Edits to a minibinder against a putative NUDIX hydrolase

The target is a putative NUDIX-family hydrolase from Verrucomicrobiota.

Target sequence: MHNIRTVEAAGGLTLDANDKILFIFKDGRWDLPKGLIERSNSASQTALTEVAEETGLESADLRVLTELIPTVHVSKFSKTRTLKQTRWFLLRHNGATSTFTPQREEGIVHCDWIPLWDLERPLANCPARIHYLVNFWLKVRKEISL

Starting binder: MSNNPVFFLEVDPNDPDLPKIIKLMAKMVKPHFKKMKKKYKKSLKEIAKDEPIRKTKGGIALLLSEEILEELEKEE

The predicted pose of the binder on its target:
């Protein structure tokens, strides 16, 4: 226990005007944009910034709606076990259809807006935490006033 | 009626340190518990019918109540 480290990250489950969900393709799997929370930034600001940076979307077209449930997983950041808590936020993208500029430095090779009827495709090849988070959103979306 | 959010803890279920890791992960999510409970009232009826610990693909979904959090803290 003494050699277990913890880190905090924030990420976005981003909806377009038609409630399609923004996914990135990274390391051979579908994922959601996220990054480490820096000390001077709020978690919600981090989520918005990382969505914009990793996909090339304009931050001015993004709006944070609410916080979703966090996930925690064991990360292999270093040789020491690291527990990463990711705080997830629901975002809305209100821009016109945009061209993505995936952040290739982070290993992101593709971004896509996935309609709800096609979610089985990315969810068949994503981290377990993302599978859980998206299904959580599907269960709670009727409660959230958008 | 229980208003228990379900927090996903992605761990190797065969990890020899699993009890310690689960306790630490639960401590990490504890500050968010009340906020999530308030936000997701209707959906929590469906979630609260689940077992306190539920295995999922690639991880464990932990159903955290105030009673379960208190119990985990006592198992030091």
């Amino acid at each position: 226990m003494h050699n277990i480290r913890t880190v905090e990250a924030a990420g976005g489950l981003t909806l377009d005007a038609n409630d399609k969900i923004l996914f990135i393709f990274k390391d051979g799997r579908w994922d959601l944009p996220k990054g480490l929370i820096e000390r001077s930034n709020s978690a919600s600001q981090t989520a918005l910034t990382e969505v914009a940076e990793e996909t090339g979307l304009e931050s001015a077209d993004l709006r944070v709606l609410t916080e979703l449930i966090p996930t925690v997983h064991v990360s292999k950041f270093s040789k020491t076990r690291t527990l990463k808590q990711t705080r997830w936020f629901l975002l809305r993208h209100n821009g016109a259809t945009s061209t993505f500029t995936p952040q290739r430095e982070e290993g992101i090779v593709h971004c896509d807006w996935i309609p709800l009827w096609d979610l089985e495709r990315p969810l068949a090849n994503c981290p377990a935490r993302i599978h859980y988070l998206v299904n959580f959103w599907l269960k709670v979306r009727k409660e959230i006033s958008l | 009626m229980s208003n228990n959010p379900v927090f996903f803890l992605e761990v190797d279920p065969n990890d020899p340190d699993l009890p310690k890791i689960i306790k630490l992960m639960a401590k990490m999510v504890k500050p968010h518990f009340k906020k999530m409970k308030k936000k997701y009232k209707k959906s929590l009826k469906e979630i609260a019918k689940d077992e306190p610990i539920r295995k999922t693909k690639g991880g464990i979904a932990l159903l955290l109540s105030e009673e379960i959090l208190e119990e985990l803290e006592k198992e030091e």

All structures and outcomes here are computational predictions, not experimental measurements.

1. N3->D and T56->I change loop residues without steady target contacts; M25->F replaces a first-helix residue touching target V72, H73 and L83. Predicted engagement improves greatly, and this becomes the baseline. F25 rests on V72 alone, while binder E10 gains a hydrogen bond to the backbone of target A128. The ring may suit this hydrophobic patch, but no edit is isolated.

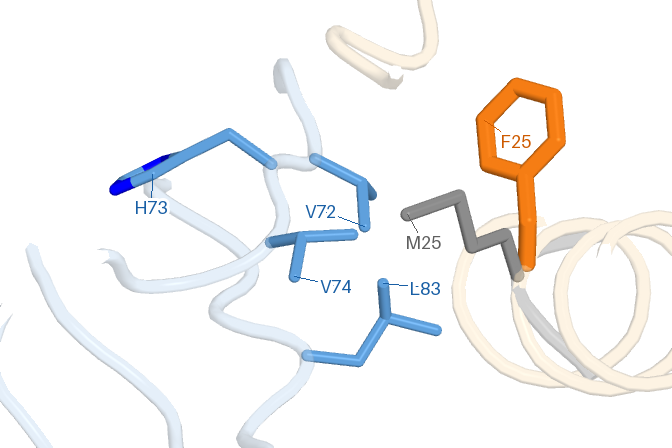
M25->F near target V72, H73, V74 and L83, with the old side chain gray, the new orange and target residues blue. The close-ups each come from a single predicted structure, whose polar contacts are dashed; the description keeps to bonds found in a majority of the models.

2. F7->Y alters a strand residue lying against target I69 and P70. In the first helix, I21->S replaces a contact with target I4, V74 and L83, and V29->N a marginal one. The prediction flags a large affinity loss. The binder cannot be placed reliably, so added polarity at hydrophobic contacts is only a tentative explanation.

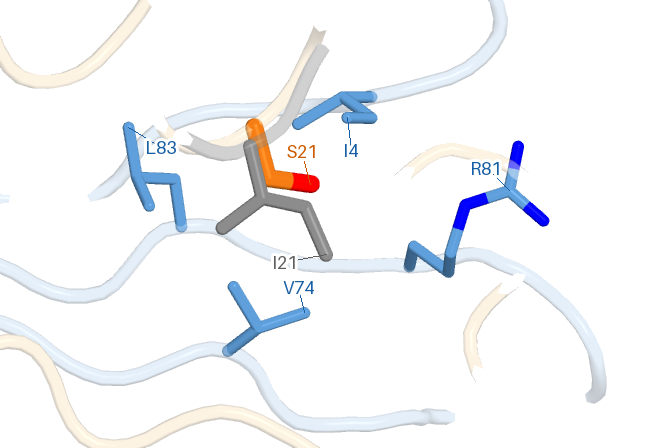
I21->S near target I4, V74, R81 and L83.

3. F8->Y changes a strand residue nestled against target A128, R129 and Y132; K20->R changes a first-helix residue touching target H2 and I4. The computed effect is unfavorable. R20 keeps those contacts. Y8 hydrogen-bonds to the R129 backbone, but both it and binder E10 lose A128, suggesting that the hydroxyl disturbs the fit.

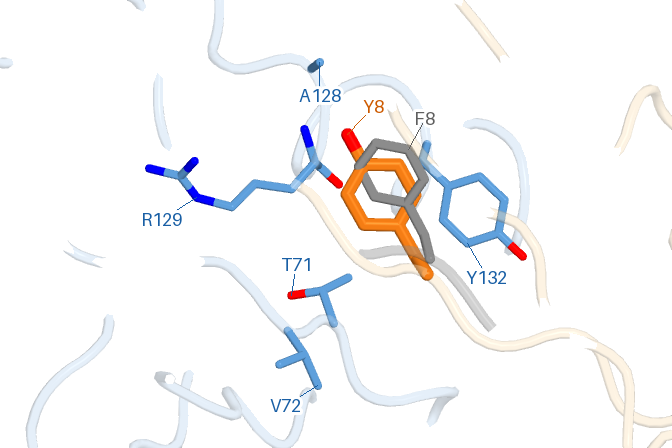
F8->Y near target T71, V72, A128, R129 and Y132.

4. E10->R replaces the strand's salt bridge to target R129. K20->Y and K35->R alter first-helix residues bonded to target H2 and E67, respectively. In short, much weaker binding is expected. R10 retains backbone pairing but loses A128 and R129, plausibly through charge repulsion. Y20 loses its hydrogen bond, while R35 still pairs with E67.

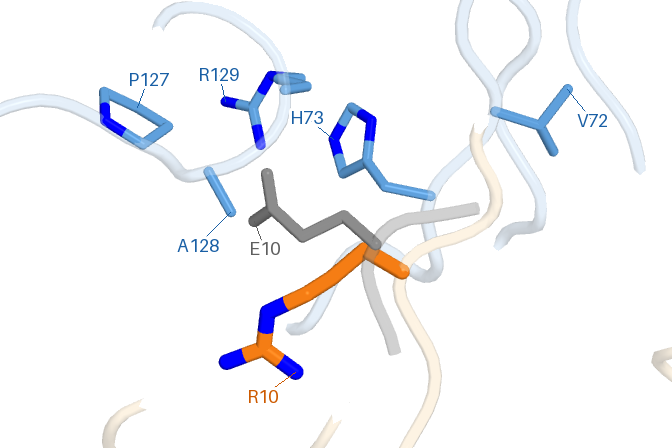
E10->R near target H73, A128 and R129.

5. F7->I removes the ring against target I69 and P70; K42->Q changes a first-helix residue contacting target E143. Modelled engagement falls far below the baseline. I7 only grazes target P70 and Y132, and Q42 scarcely reaches E143. Lost aromatic surface, lost positive charge near a glutamate, or both could be responsible.

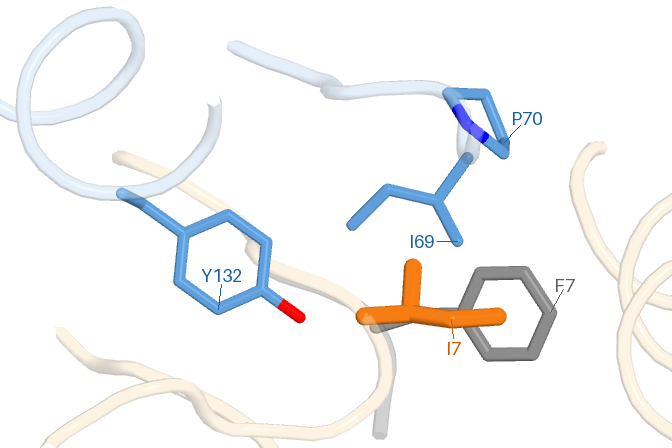
F7->I near target I69, P70 and Y132.

6. F8->D replaces the ring against target A128, R129 and Y132. In the first helix, L24->M alters a contact with target I4, and E46->N a residue without steady contacts. A large affinity loss is predicted. M24 adds target L83, but D8 gives up A128 and R129. A short, charged side chain probably fills this site poorly.

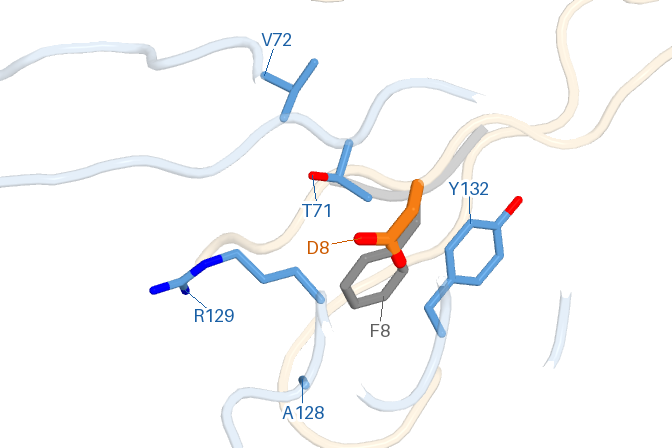
F8->D near target V72, A128, R129 and Y132.

7. F8->L and E10->H change the strand residues facing target A128 and R129; M36->L changes a first-helix residue against target E67, L68 and I69. The computed effect is strongly unfavorable. L8 loses A128, H10 keeps only backbone pairing with target V72, and L36 sits loosely. Strand pairing alone appears insufficient without well-matched side chains.

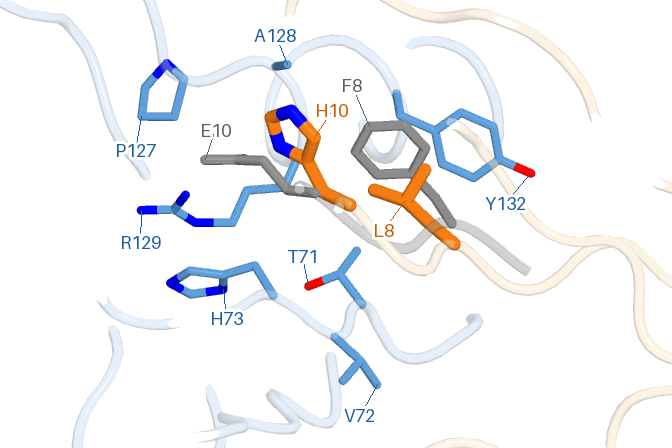
E10->H and F8->L near target V72, A128, R129 and Y132.

8. E10->R and K35->R alter the partners of target R129 and E67, alongside K39->R, where the first helix hydrogen-bonds to target T66 and E67. The upshot is much weaker predicted binding. R35 keeps its salt bridge, R39 loses its hydrogen bonds, and R10 loses R129. The acid at position 10 again looks important, although it is never changed alone.

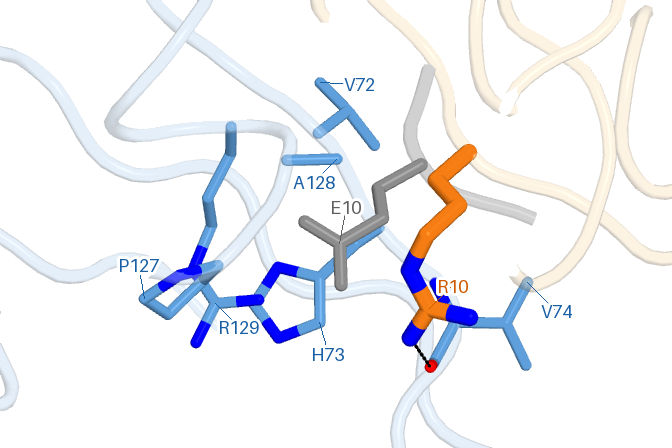
E10->R near target V72, V74, A128 and R129.

9. K35->R and M36->I change neighbors that respectively form a salt bridge with target E67 and lie against target E67, L68 and I69. Predicted engagement improves, and both enter the baseline. I36 touches only I69, while R35 adds hydrogen bonds to the E67 and L68 backbones. R35 lacks these in trials 4 and 8, so I36 may help position its guanidinium group.

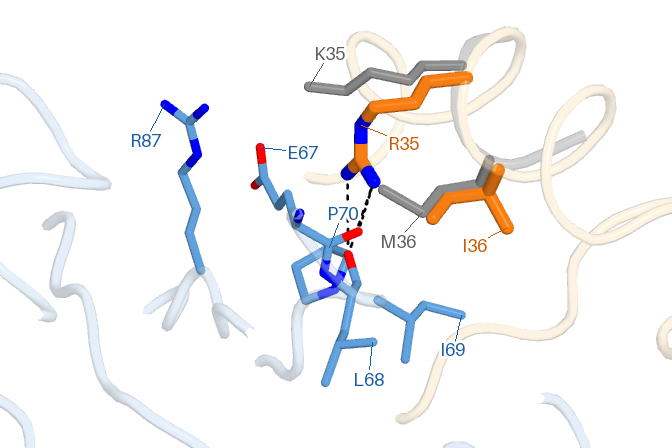
K35->R and M36->I near target E67, L68, I69 and R87.

10. F25->W enlarges the ring on target V72, R35->T removes the partner of target E67, and Y40->Q replaces a first-helix ring against target F136, V140 and I144. The model flags a large affinity loss. W25 keeps V72, but neither T35 nor Q40 holds a steady contact, which probably loosens this end of the helix.

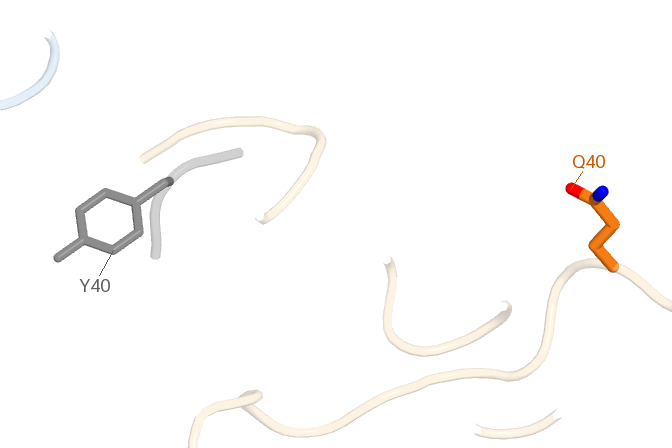
Y40->Q, with the old binder laid onto the new pose and no target residue close enough to draw.

11. V6->I changes a strand residue whose backbone bonds to target Y132. In the first helix, H32->F replaces a residue touching target P70, Q85 and R87, and I36->M restores methionine beside target I69. The predicted effect is strongly unfavorable. I6 keeps its bond, but F32 cannot hydrogen-bond to Q85, M36 makes little contact, and binder R35 loses its bond to the E67 backbone. This polar network may matter more than added hydrophobic surface.

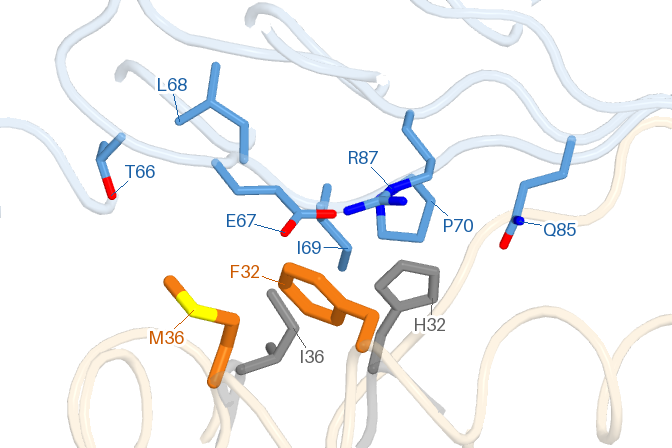
H32->F and I36->M near target E67, I69, P70, Q85 and R87.

12. K20->E reverses a charge beside target H2 and I4; P52->N and E70->D alter second- and third-helix residues without steady contacts. In brief, better binding is expected, and all three join the baseline. E20 keeps only I4, N52 brushes target N135, and binder D50 gains a salt bridge with target K139. Replacing proline may let the nearby loop settle, but the edits cannot be separated.

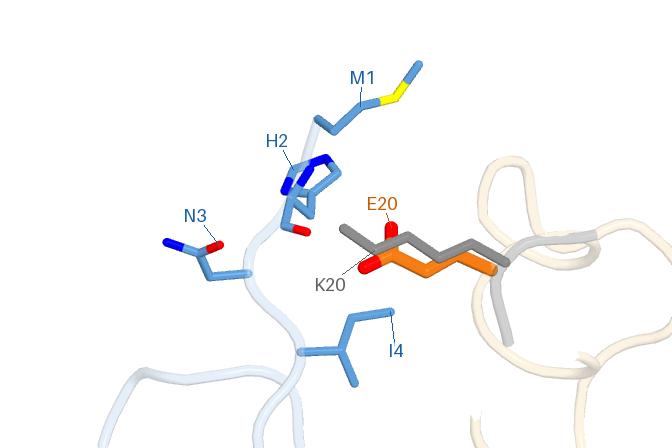
K20->E near target M1, H2, N3 and I4.

13. M28->F changes a first-helix residue against target T6, L83 and Q85; I53->Y changes a second-helix residue against target Y132 and N135. Modelled engagement is reduced. Both rings reach additional residues, but binder I21 loses target L83 and binder Y40 loses target L68. The extra bulk may displace existing packing.

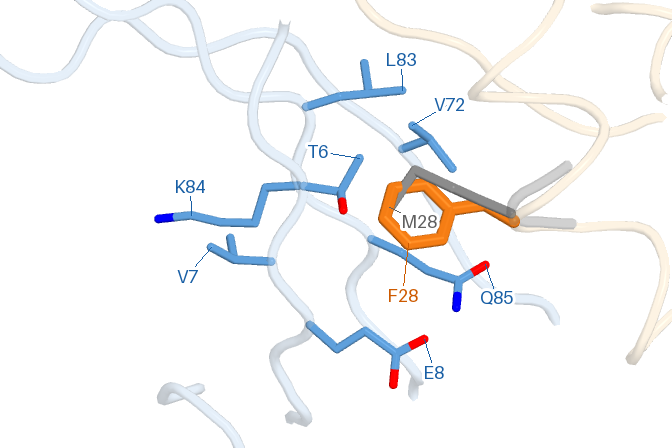
M28->F near target T6, E8, V72, L83 and Q85.

14. F25->Y adds a hydroxyl to the ring on target V72; R35->F replaces the arginine bonded to target E67 and L68. The prediction flags an affinity loss. Y25 keeps V72 and F35 leans on E67, but the missing salt bridge and hydrogen bonds offer a likely explanation.

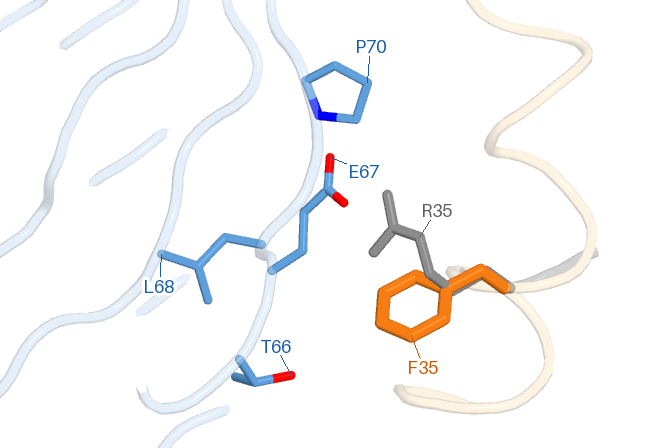
R35->F near target T66, E67, L68 and P70.

15. L9->Q changes a strand residue on target V72, M28->F again replaces the contact with target T6, L83 and Q85, and K41->P changes a first-helix residue skimming target E143. The computed effect is unfavorable. Q9 nearly loses V72, F28 shifts toward target P70 and R87, and binder H32 loses its bond to Q85. Proline may also strain the helix.

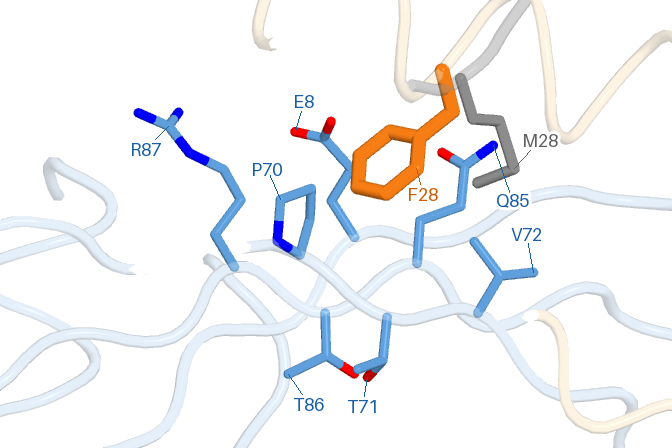
M28->F near target P70, V72, Q85 and R87.

16. V6->M alters the residue bonded to target Y132, I21->L the one against target V74 and L83, and Y40->F the ring against target L68, F136, V140 and I144. Overall, little change in binding is expected, and the baseline stays. M6 and L21 preserve their contacts. F40 keeps its packing without tyrosine's hydrogen bond to target E67, suggesting that the ring matters more than the hydroxyl.

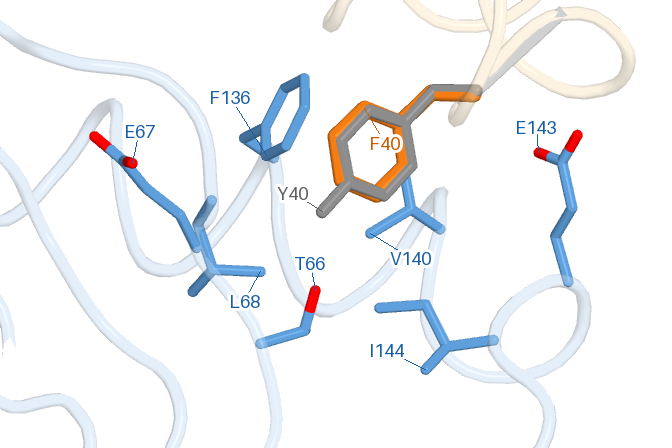
Y40->F near target E67, L68, F136, V140 and I144.

The best design comes from trial 12 and is predicted to bind far better than the start, with a confidently modelled interface. It carries N3->D, K20->E, M25->F, K35->R, M36->I, P52->N, T56->I and E70->D.

Final binder: MSDNPVFFLEVDPNDPDLPEIIKLFAKMVKPHFKRIKKKYKKSLKEIAKDENIRKIKGGIALLLSEEILDELEKEE

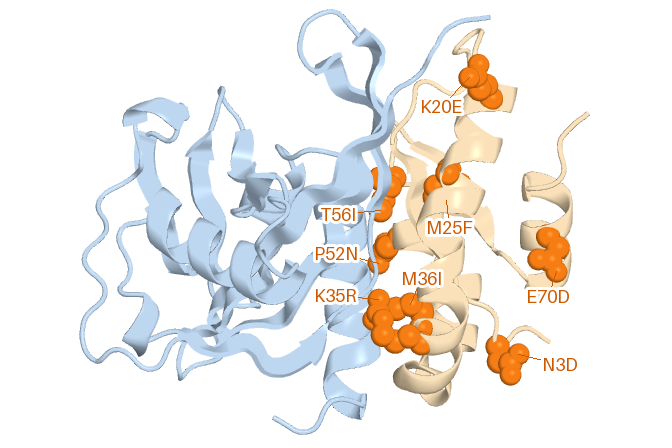
The final complex, with the target pale blue, the binder pale orange and changed side chains as orange spheres.

The predictions favor a binder strand paired with target V72 and V74, carrying F7 against target I69 and P70, F8 against target A128, R129 and Y132, and an acidic E10 for R129. Along the first helix, they favor hydrophobic residues at 21, 24, 25 and 28 over target I4, V72, V74 and L83. Further along, they favor H32 bonded to target Q85, R35 with I36 beside target E67 to I69, and an aromatic ring at 40 against target F136, V140 and I144.

With the caveat that every trial combines edits, the predictions discourage replacing binder F7, F8 or E10, making positions 9 or 21 polar, putting rings at 28, 32 or 35, and removing the ring at 40. Extra contacts from a larger side chain do not by themselves signal better predicted binding.